# Editing a minibinder against TusB

The target was TusB, a sulfurtransferase complex subunit from Alkalimarinus: MTTLHILNRSPKQPQPASQCARFYSNNDSVLLIEDAVYYATSATYQRLLNPFQLRKNQPTPTVYALVEDLEARGLASLIHSDIKPISYDQFVDLTVTHDKTSSWY

The starting binder had 68 residues: SEEEREALEAKFEEQMKKLEKRKQKLLDEAAKSGDYNSPEYRAEIEEDYSELYAIFERHFRAQLKALS

Here is the predicted structure of the unmutated complex.
Amino acid sequence: MTTLHILNRSPKQPQPASQCARFYSNNDSVLLIEDAVYYATSATYQRLLNPFQLRKNQPTPTVYALVEDLEARGLASLIHSDIKPISYDQFVDLTVTHDKTSSWY
Amino acid sequence: SEEEREALEAKFEEQMKKLEKRKQKLLDEAAKSGDYNSPEYRAEIEEDYSELYAIFERHFRAQLKALS
Repeated sequence: MTTLHILNRSPKQPQPASQCARFYSNNDSVLLIEDAVYYATSATYQRLLNPFQLRKNQPTPTVYALVEDLEARGLASLIHSDIKPISYDQFVDLTVTHDKTSSWY
Repeated sequence: SEEEREALEAKFEEQMKKLEKRKQKLLDEAAKSGDYNSPEYRAEIEEDYSELYAIFERHFRAQLKALS
């Protein structure tokens, strides 16, 4: 069973990302939407990774960010190279290809 | 403009249809499965999709506001 984990709170509210890391399993994905796209920048990405790295044998997460939300915030040119920017249509496709979705807010 | 609004509405309707189709497929598969044919699993599917619909609706509303 694979889960698409959705984060929508900015790095200023780090609890949702910490909760996400607790339940993230291999082959899951993280999608950053709305204010969570601030995690996607090269300057801030480590703050997303921190709760994942606190656990032994935790996988490095596969992370997507919604392009529409990045563009709305002027962040599109600042994205960390490990982040996969996706369109709104690709967001729907991710939902269809995962067995479950979980929103952390 | 009115044409931009109509294009956004058509796009939103298309996306909602895809999500509803996926939800219904999962519910149909659960109904045929001995392992997943439970009220608890079906309720989880309904809850997941309720949250997804809310997310897409928020984005749709934001896009409409940007046009006005």

The binder met the target with two helices. Helix 1 lay along the target helix spanning Y88 to V96. Helix 2 covered the target's hydrophobic I6, I33 and F91, flanked by salt bridges to target K100 and E34.

All structures and outcomes here were computed, not measured. Each round edited the best design so far, called the parent.

## Round 1: L52N

Binder L52, in helix 2, rested against target T95 and T101. I read the prediction for L52N as a loss for binding, and the parent stayed.

Asparagine kept both neighbors and hydrogen-bonded to T101, but binder K18 and L19 lost their packing. The new bond probably did not repay the cost of burying a polar amide.

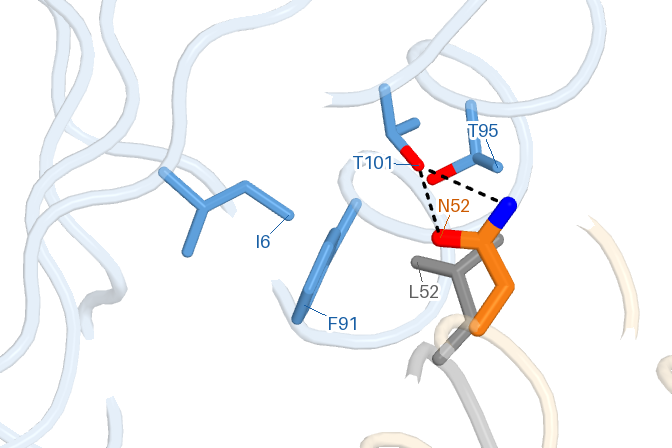
L52N, with the old side chain gray, the new one orange, and target I6, F91, T95 and T101 blue. Each close-up shows one of several predicted models, with close polar atoms joined by dashes; the text follows the consensus of the predictions, so the two can differ.

## Round 2: D48H

Binder D48, in helix 2, formed a salt bridge with target K100. The expected effect of D48H on affinity was severely detrimental, so aspartate remained.

The variant could not be placed reliably on the target. Histidine lacks a negative charge, which suggested that pairing with K100 mattered, although added bulk could also have hurt.

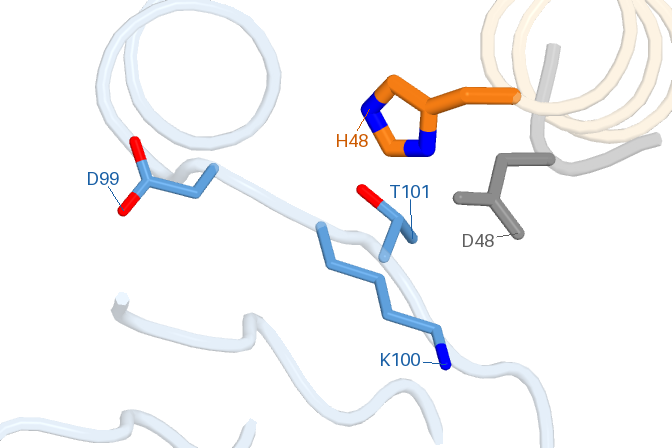
D48H beside target D99, K100 and T101.

## Round 3: R58I

Farther along helix 2, binder R58 paired with target E34. The modelled effect of R58I on binding was strongly unfavorable, and the edit was dropped.

No dependable bound structure emerged. Isoleucine branches close to the backbone and may have fitted this helical position poorly, but no contacts were available to confirm that.

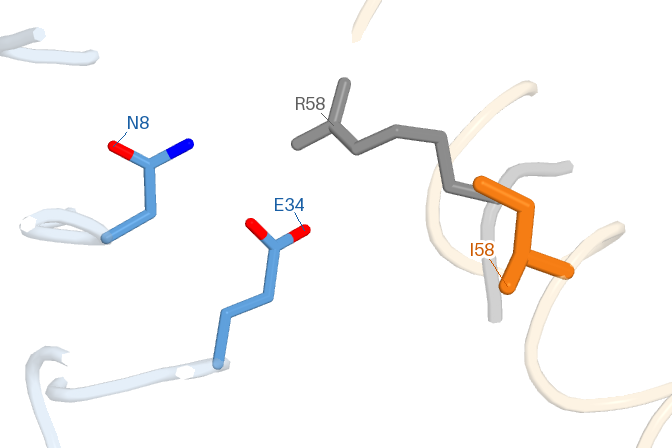
R58I beside target N8 and E34.

## Round 4: F56E

Binder F56, in helix 2, nestled against target Y88, F91 and V92. The F56E variant was predicted to bind less tightly than the parent and was set aside.

Glutamate hydrogen-bonded to Y88 and still touched F91, but lost V92. A charged group was probably a poor substitute for a ring on this hydrophobic patch.

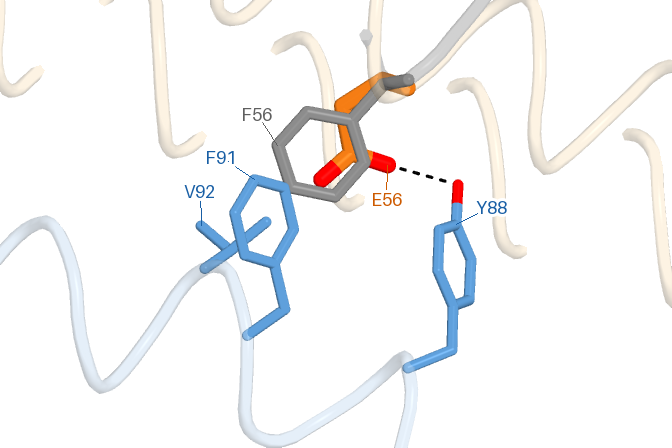
F56E with target Y88, F91 and V92.

## Round 5: R58H

R58H put histidine in place of the binder arginine that reached target E34. Judged against the parent, the computed effect was a large reduction in binding, so arginine stayed.

The binding arrangement was too uncertain to interpret. A short, rigid ring may have been awkward here, but the cause remained unresolved.

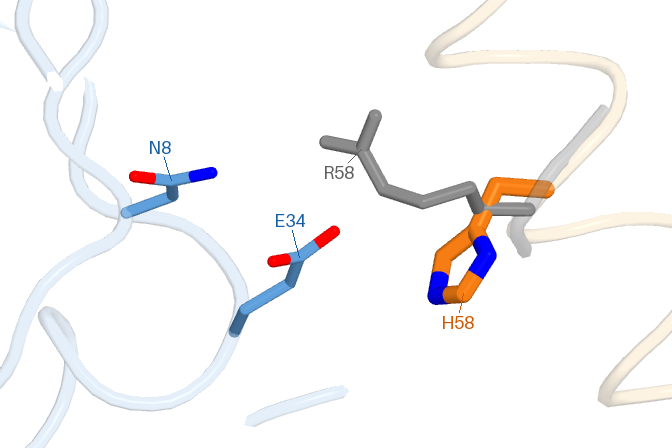
R58H with target N8 and E34.

## Round 6: L52H

L52H replaced the binder leucine lying against target T95 and T101. As I saw it, the prediction meant a heavy loss for binding, and the edit was discarded.

There was no trustworthy model of the complex. A polar ring plausibly suited neither the space nor the nearby hydrophobic surface.

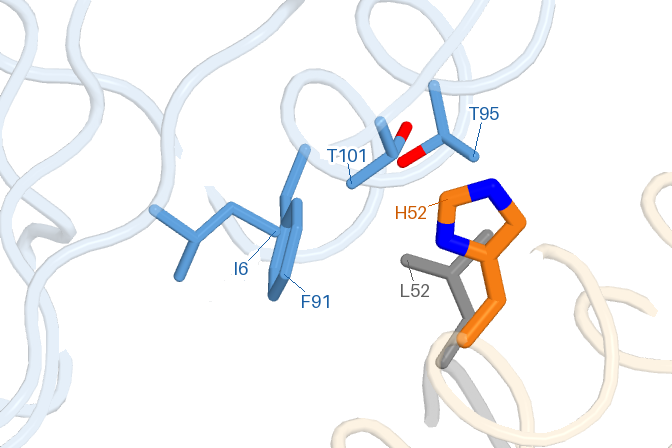
L52H near target I6, F91, T95 and T101.

## Round 7: L52R

L52R tried arginine at the same contact with target T95 and T101. Its predicted effect on affinity was very damaging, and leucine again remained.

This variant also lacked a reliable placement. Burying a long, charged side chain was probably costly, consistent with a preference for compact nonpolar residues here.

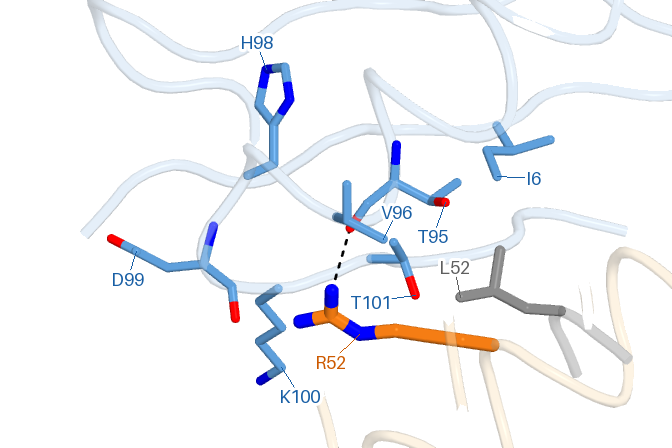
L52R near target I6, T95, V96 and H98 through T101.

## Round 8: K18W

Binder K18, in helix 1, leaned on target V92. The computed effect of K18W on binding was detrimental, leaving the parent unchanged.

Tryptophan touched target V92 and V96, while binder L19 lost target T95. Helix 2 also gained packing, so the contacts did not readily explain the loss. A flexible, charged residue may have suited this position better.

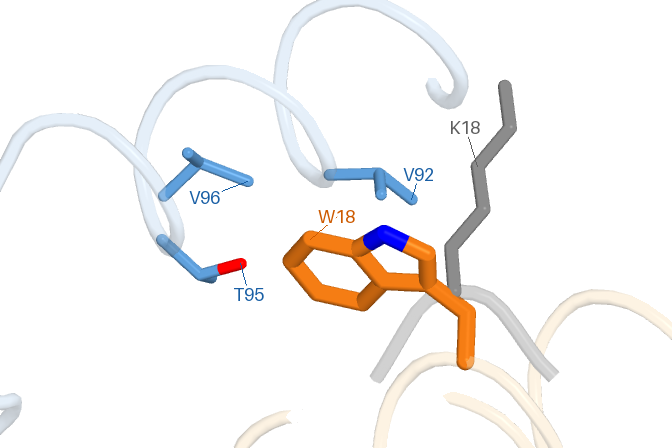
K18W with target V92, T95 and V96.

## Round 9: E44V

Binder E44, in helix 2, shared target K100 with binder D48 as a salt bridge partner. The E44V variant was expected to bind more weakly than the parent and was not kept.

Valine made no lasting contact with the target. Short and uncharged, it presumably gave up a useful attraction to the lysine.

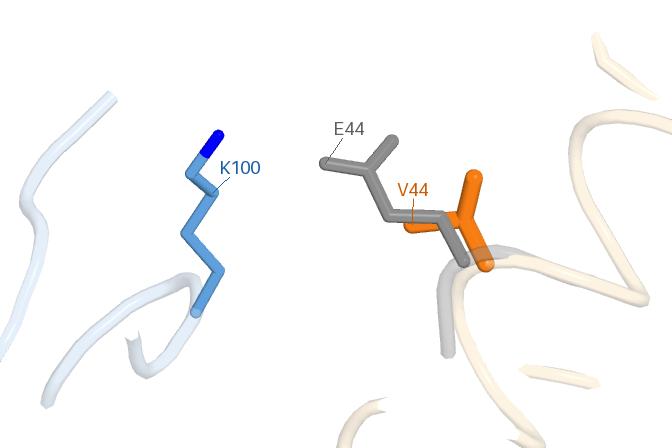
E44V beside target K100.

## Round 10: R58D

R58D reversed the charge of the binder residue paired with target E34. Relative to the parent, its predicted effect on binding was neutral, and the parent was retained.

Aspartate had no steady target partner, while binder H59 traded target L66 and D69 for E68. The salt bridge thus appeared dispensable, and its loss alone could not explain R58I or R58H.

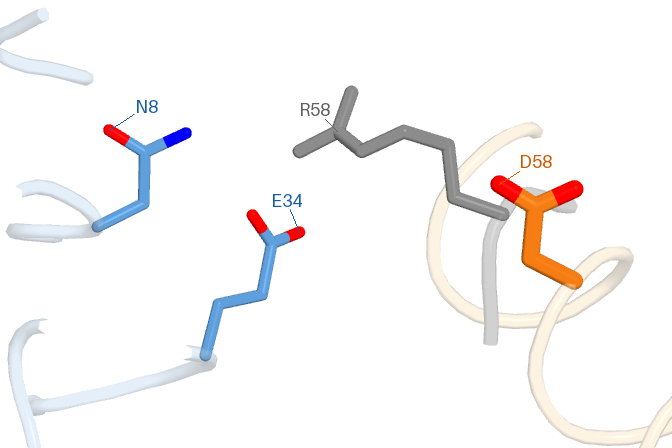
R58D near target N8 and E34.

## Round 11: K18R

K18R exchanged the binder lysine touching target V92 for another positive residue. I took the prediction as a gain for binding, and this variant became the parent.

Arginine kept V92 and added a salt bridge to target D93, while binder E51 gained a hydrogen bond to target S103. Arginine's longer reach probably allowed a charge pairing that lysine had missed and tryptophan could not supply.

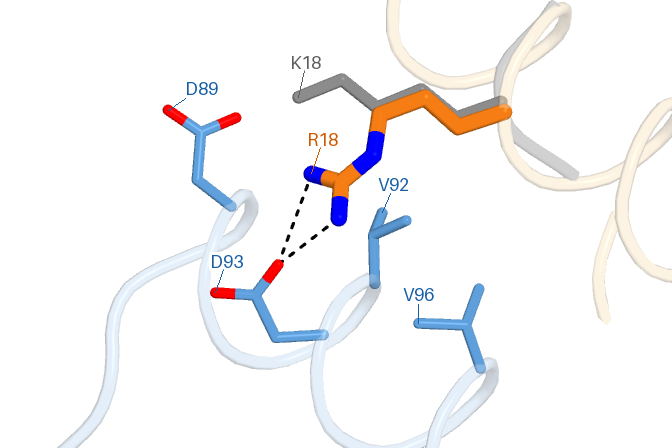
K18R with target D89, V92, D93 and V96.

## Round 12: Q15W

Binder Q15, in helix 1, hydrogen-bonded to target D89 and touched V92. The modelled effect of Q15W on affinity was beneficial, and it joined K18R in the parent.

Tryptophan lay against target Y88, D89 and V92 and still hydrogen-bonded to D89. Its broad ring likely covered more surface while preserving a hydrogen bond donor.

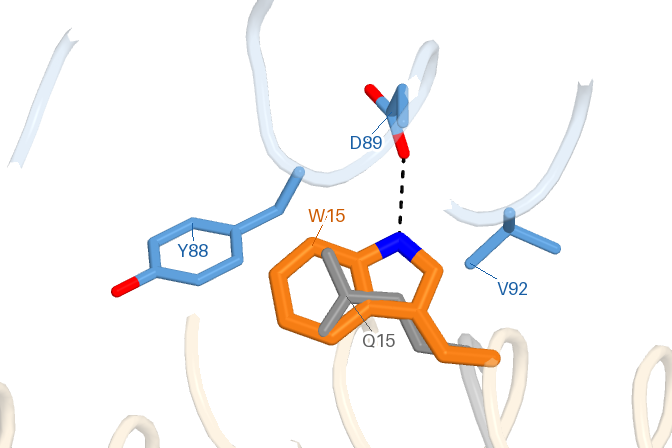
Q15W with target Y88, D89 and V92.

## Round 13: I55L

Binder I55, in helix 2, fitted against target I6, I33 and F91. The predicted effect of I55L on binding was sharply detrimental, so isoleucine stayed.

Leucine kept I6 and I33 but lost F91. Binder L52 also lost F91, and binder D48 lost its bridge to target K100. Merely moving a side-chain branch seemed to unsettle how helix 2 sat.

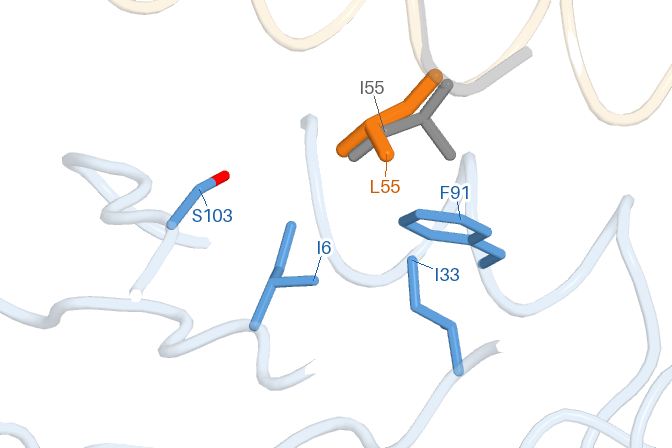
I55L among target I6, I33, F91 and S103.

## Round 14: K11Q

Binder K11, in helix 1, formed a salt bridge with target D89. The K11Q variant was predicted to bind more tightly than the parent, so the edit was carried forward with K18R and Q15W.

Glutamine made no persistent target contact. Binder L52 replaced binder Y49 against target T95, and binder H59 exchanged target E34 for E68. These shifts did not clearly explain the gain.

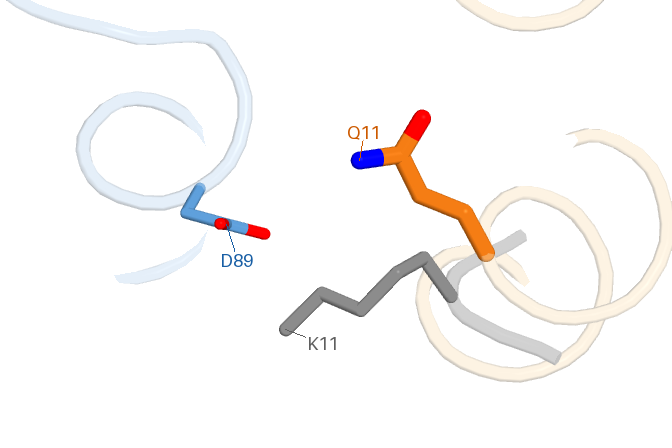
K11Q beside target D89.

## Round 15: R22Y

Binder R22, in helix 1, touched target V96 and hydrogen-bonded to the backbone of V96 and H98. Against the parent, R22Y reduced computed binding and was dropped.

Tyrosine preserved the V96 interactions but lost H98, and binder L52 lost target T95. A hydroxyl probably could not span the backbone as arginine's forked tip had.

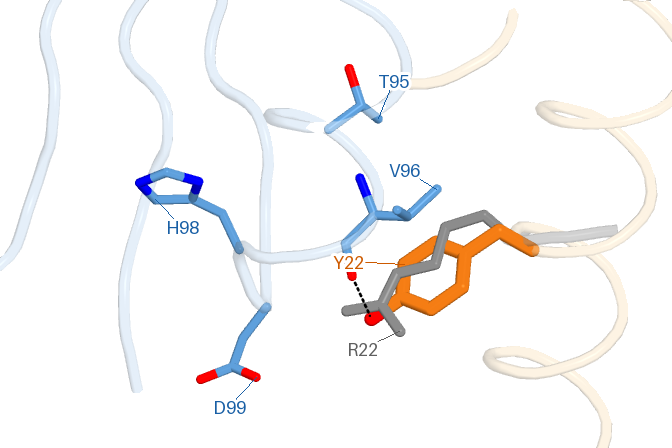
R22Y with target T95, V96, H98 and D99.

## Round 16: L52V

In this parent, binder L52 contacted target F91, T95 and T101. To my eye, the prediction made L52V a non-event for binding, and leucine was retained.

Valine kept only T101, but binder Y49 reached target T95, binder D48 touched T101, and binder R22 paired with target D99. These contacts may have compensated for a smaller side chain that remained nonpolar.

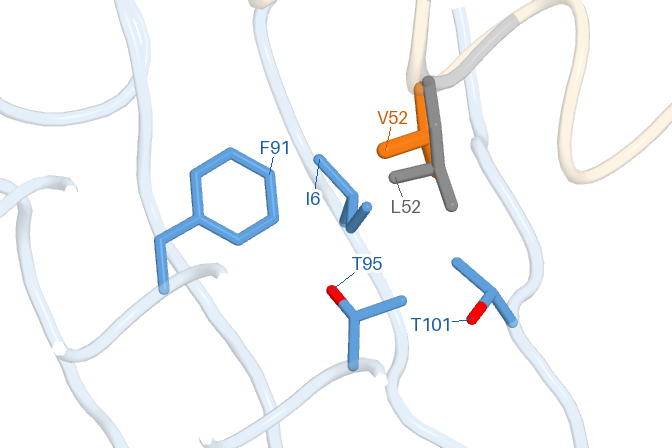
L52V near target I6, F91, T95 and T101.

## The final design: K11Q, Q15W and K18R

The best design carried these three edits, all in helix 1: SEEEREALEAQFEEWMKRLEKRKQKLLDEAAKSGDYNSPEYRAEIEEDYSELYAIFERHFRAQLKALS

It was predicted to bind far better than the starting binder, with a confidently modelled interface.

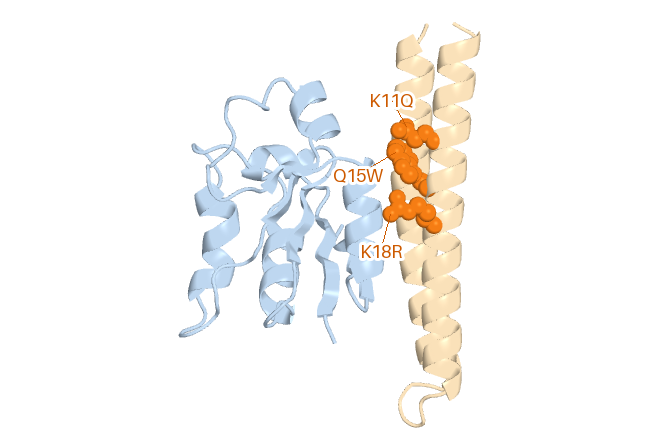
The final complex, with the target pale blue, the binder pale orange, and the side chains changed by K11Q, Q15W and K18R as orange spheres.

## What this target wanted from a binder

The predictions favored a closely fitted hydrophobic center on helix 2: binder I55 against target I6, I33 and F91, binder F56 against target Y88, F91 and V92, and leucine or valine at binder position 52. Acidic residues at binder positions 44 and 48 complemented target K100.

On helix 1, they favored tryptophan at 15 to cover target Y88 and V92 while bonding to D89, arginine at 18 to reach target D93, and arginine at 22 to hold the target backbone. Glutamine was preferred over lysine at 11, despite the lost salt bridge.

Binder position 58 accepted arginine or aspartate but fared badly with isoleucine or histidine. Elsewhere on the binder, the predictions argued against polar or charged residues at 52, glutamate at 56, tryptophan at 18, tyrosine at 22, removing the acid at 44 or 48, and even the seemingly conservative leucine at 55.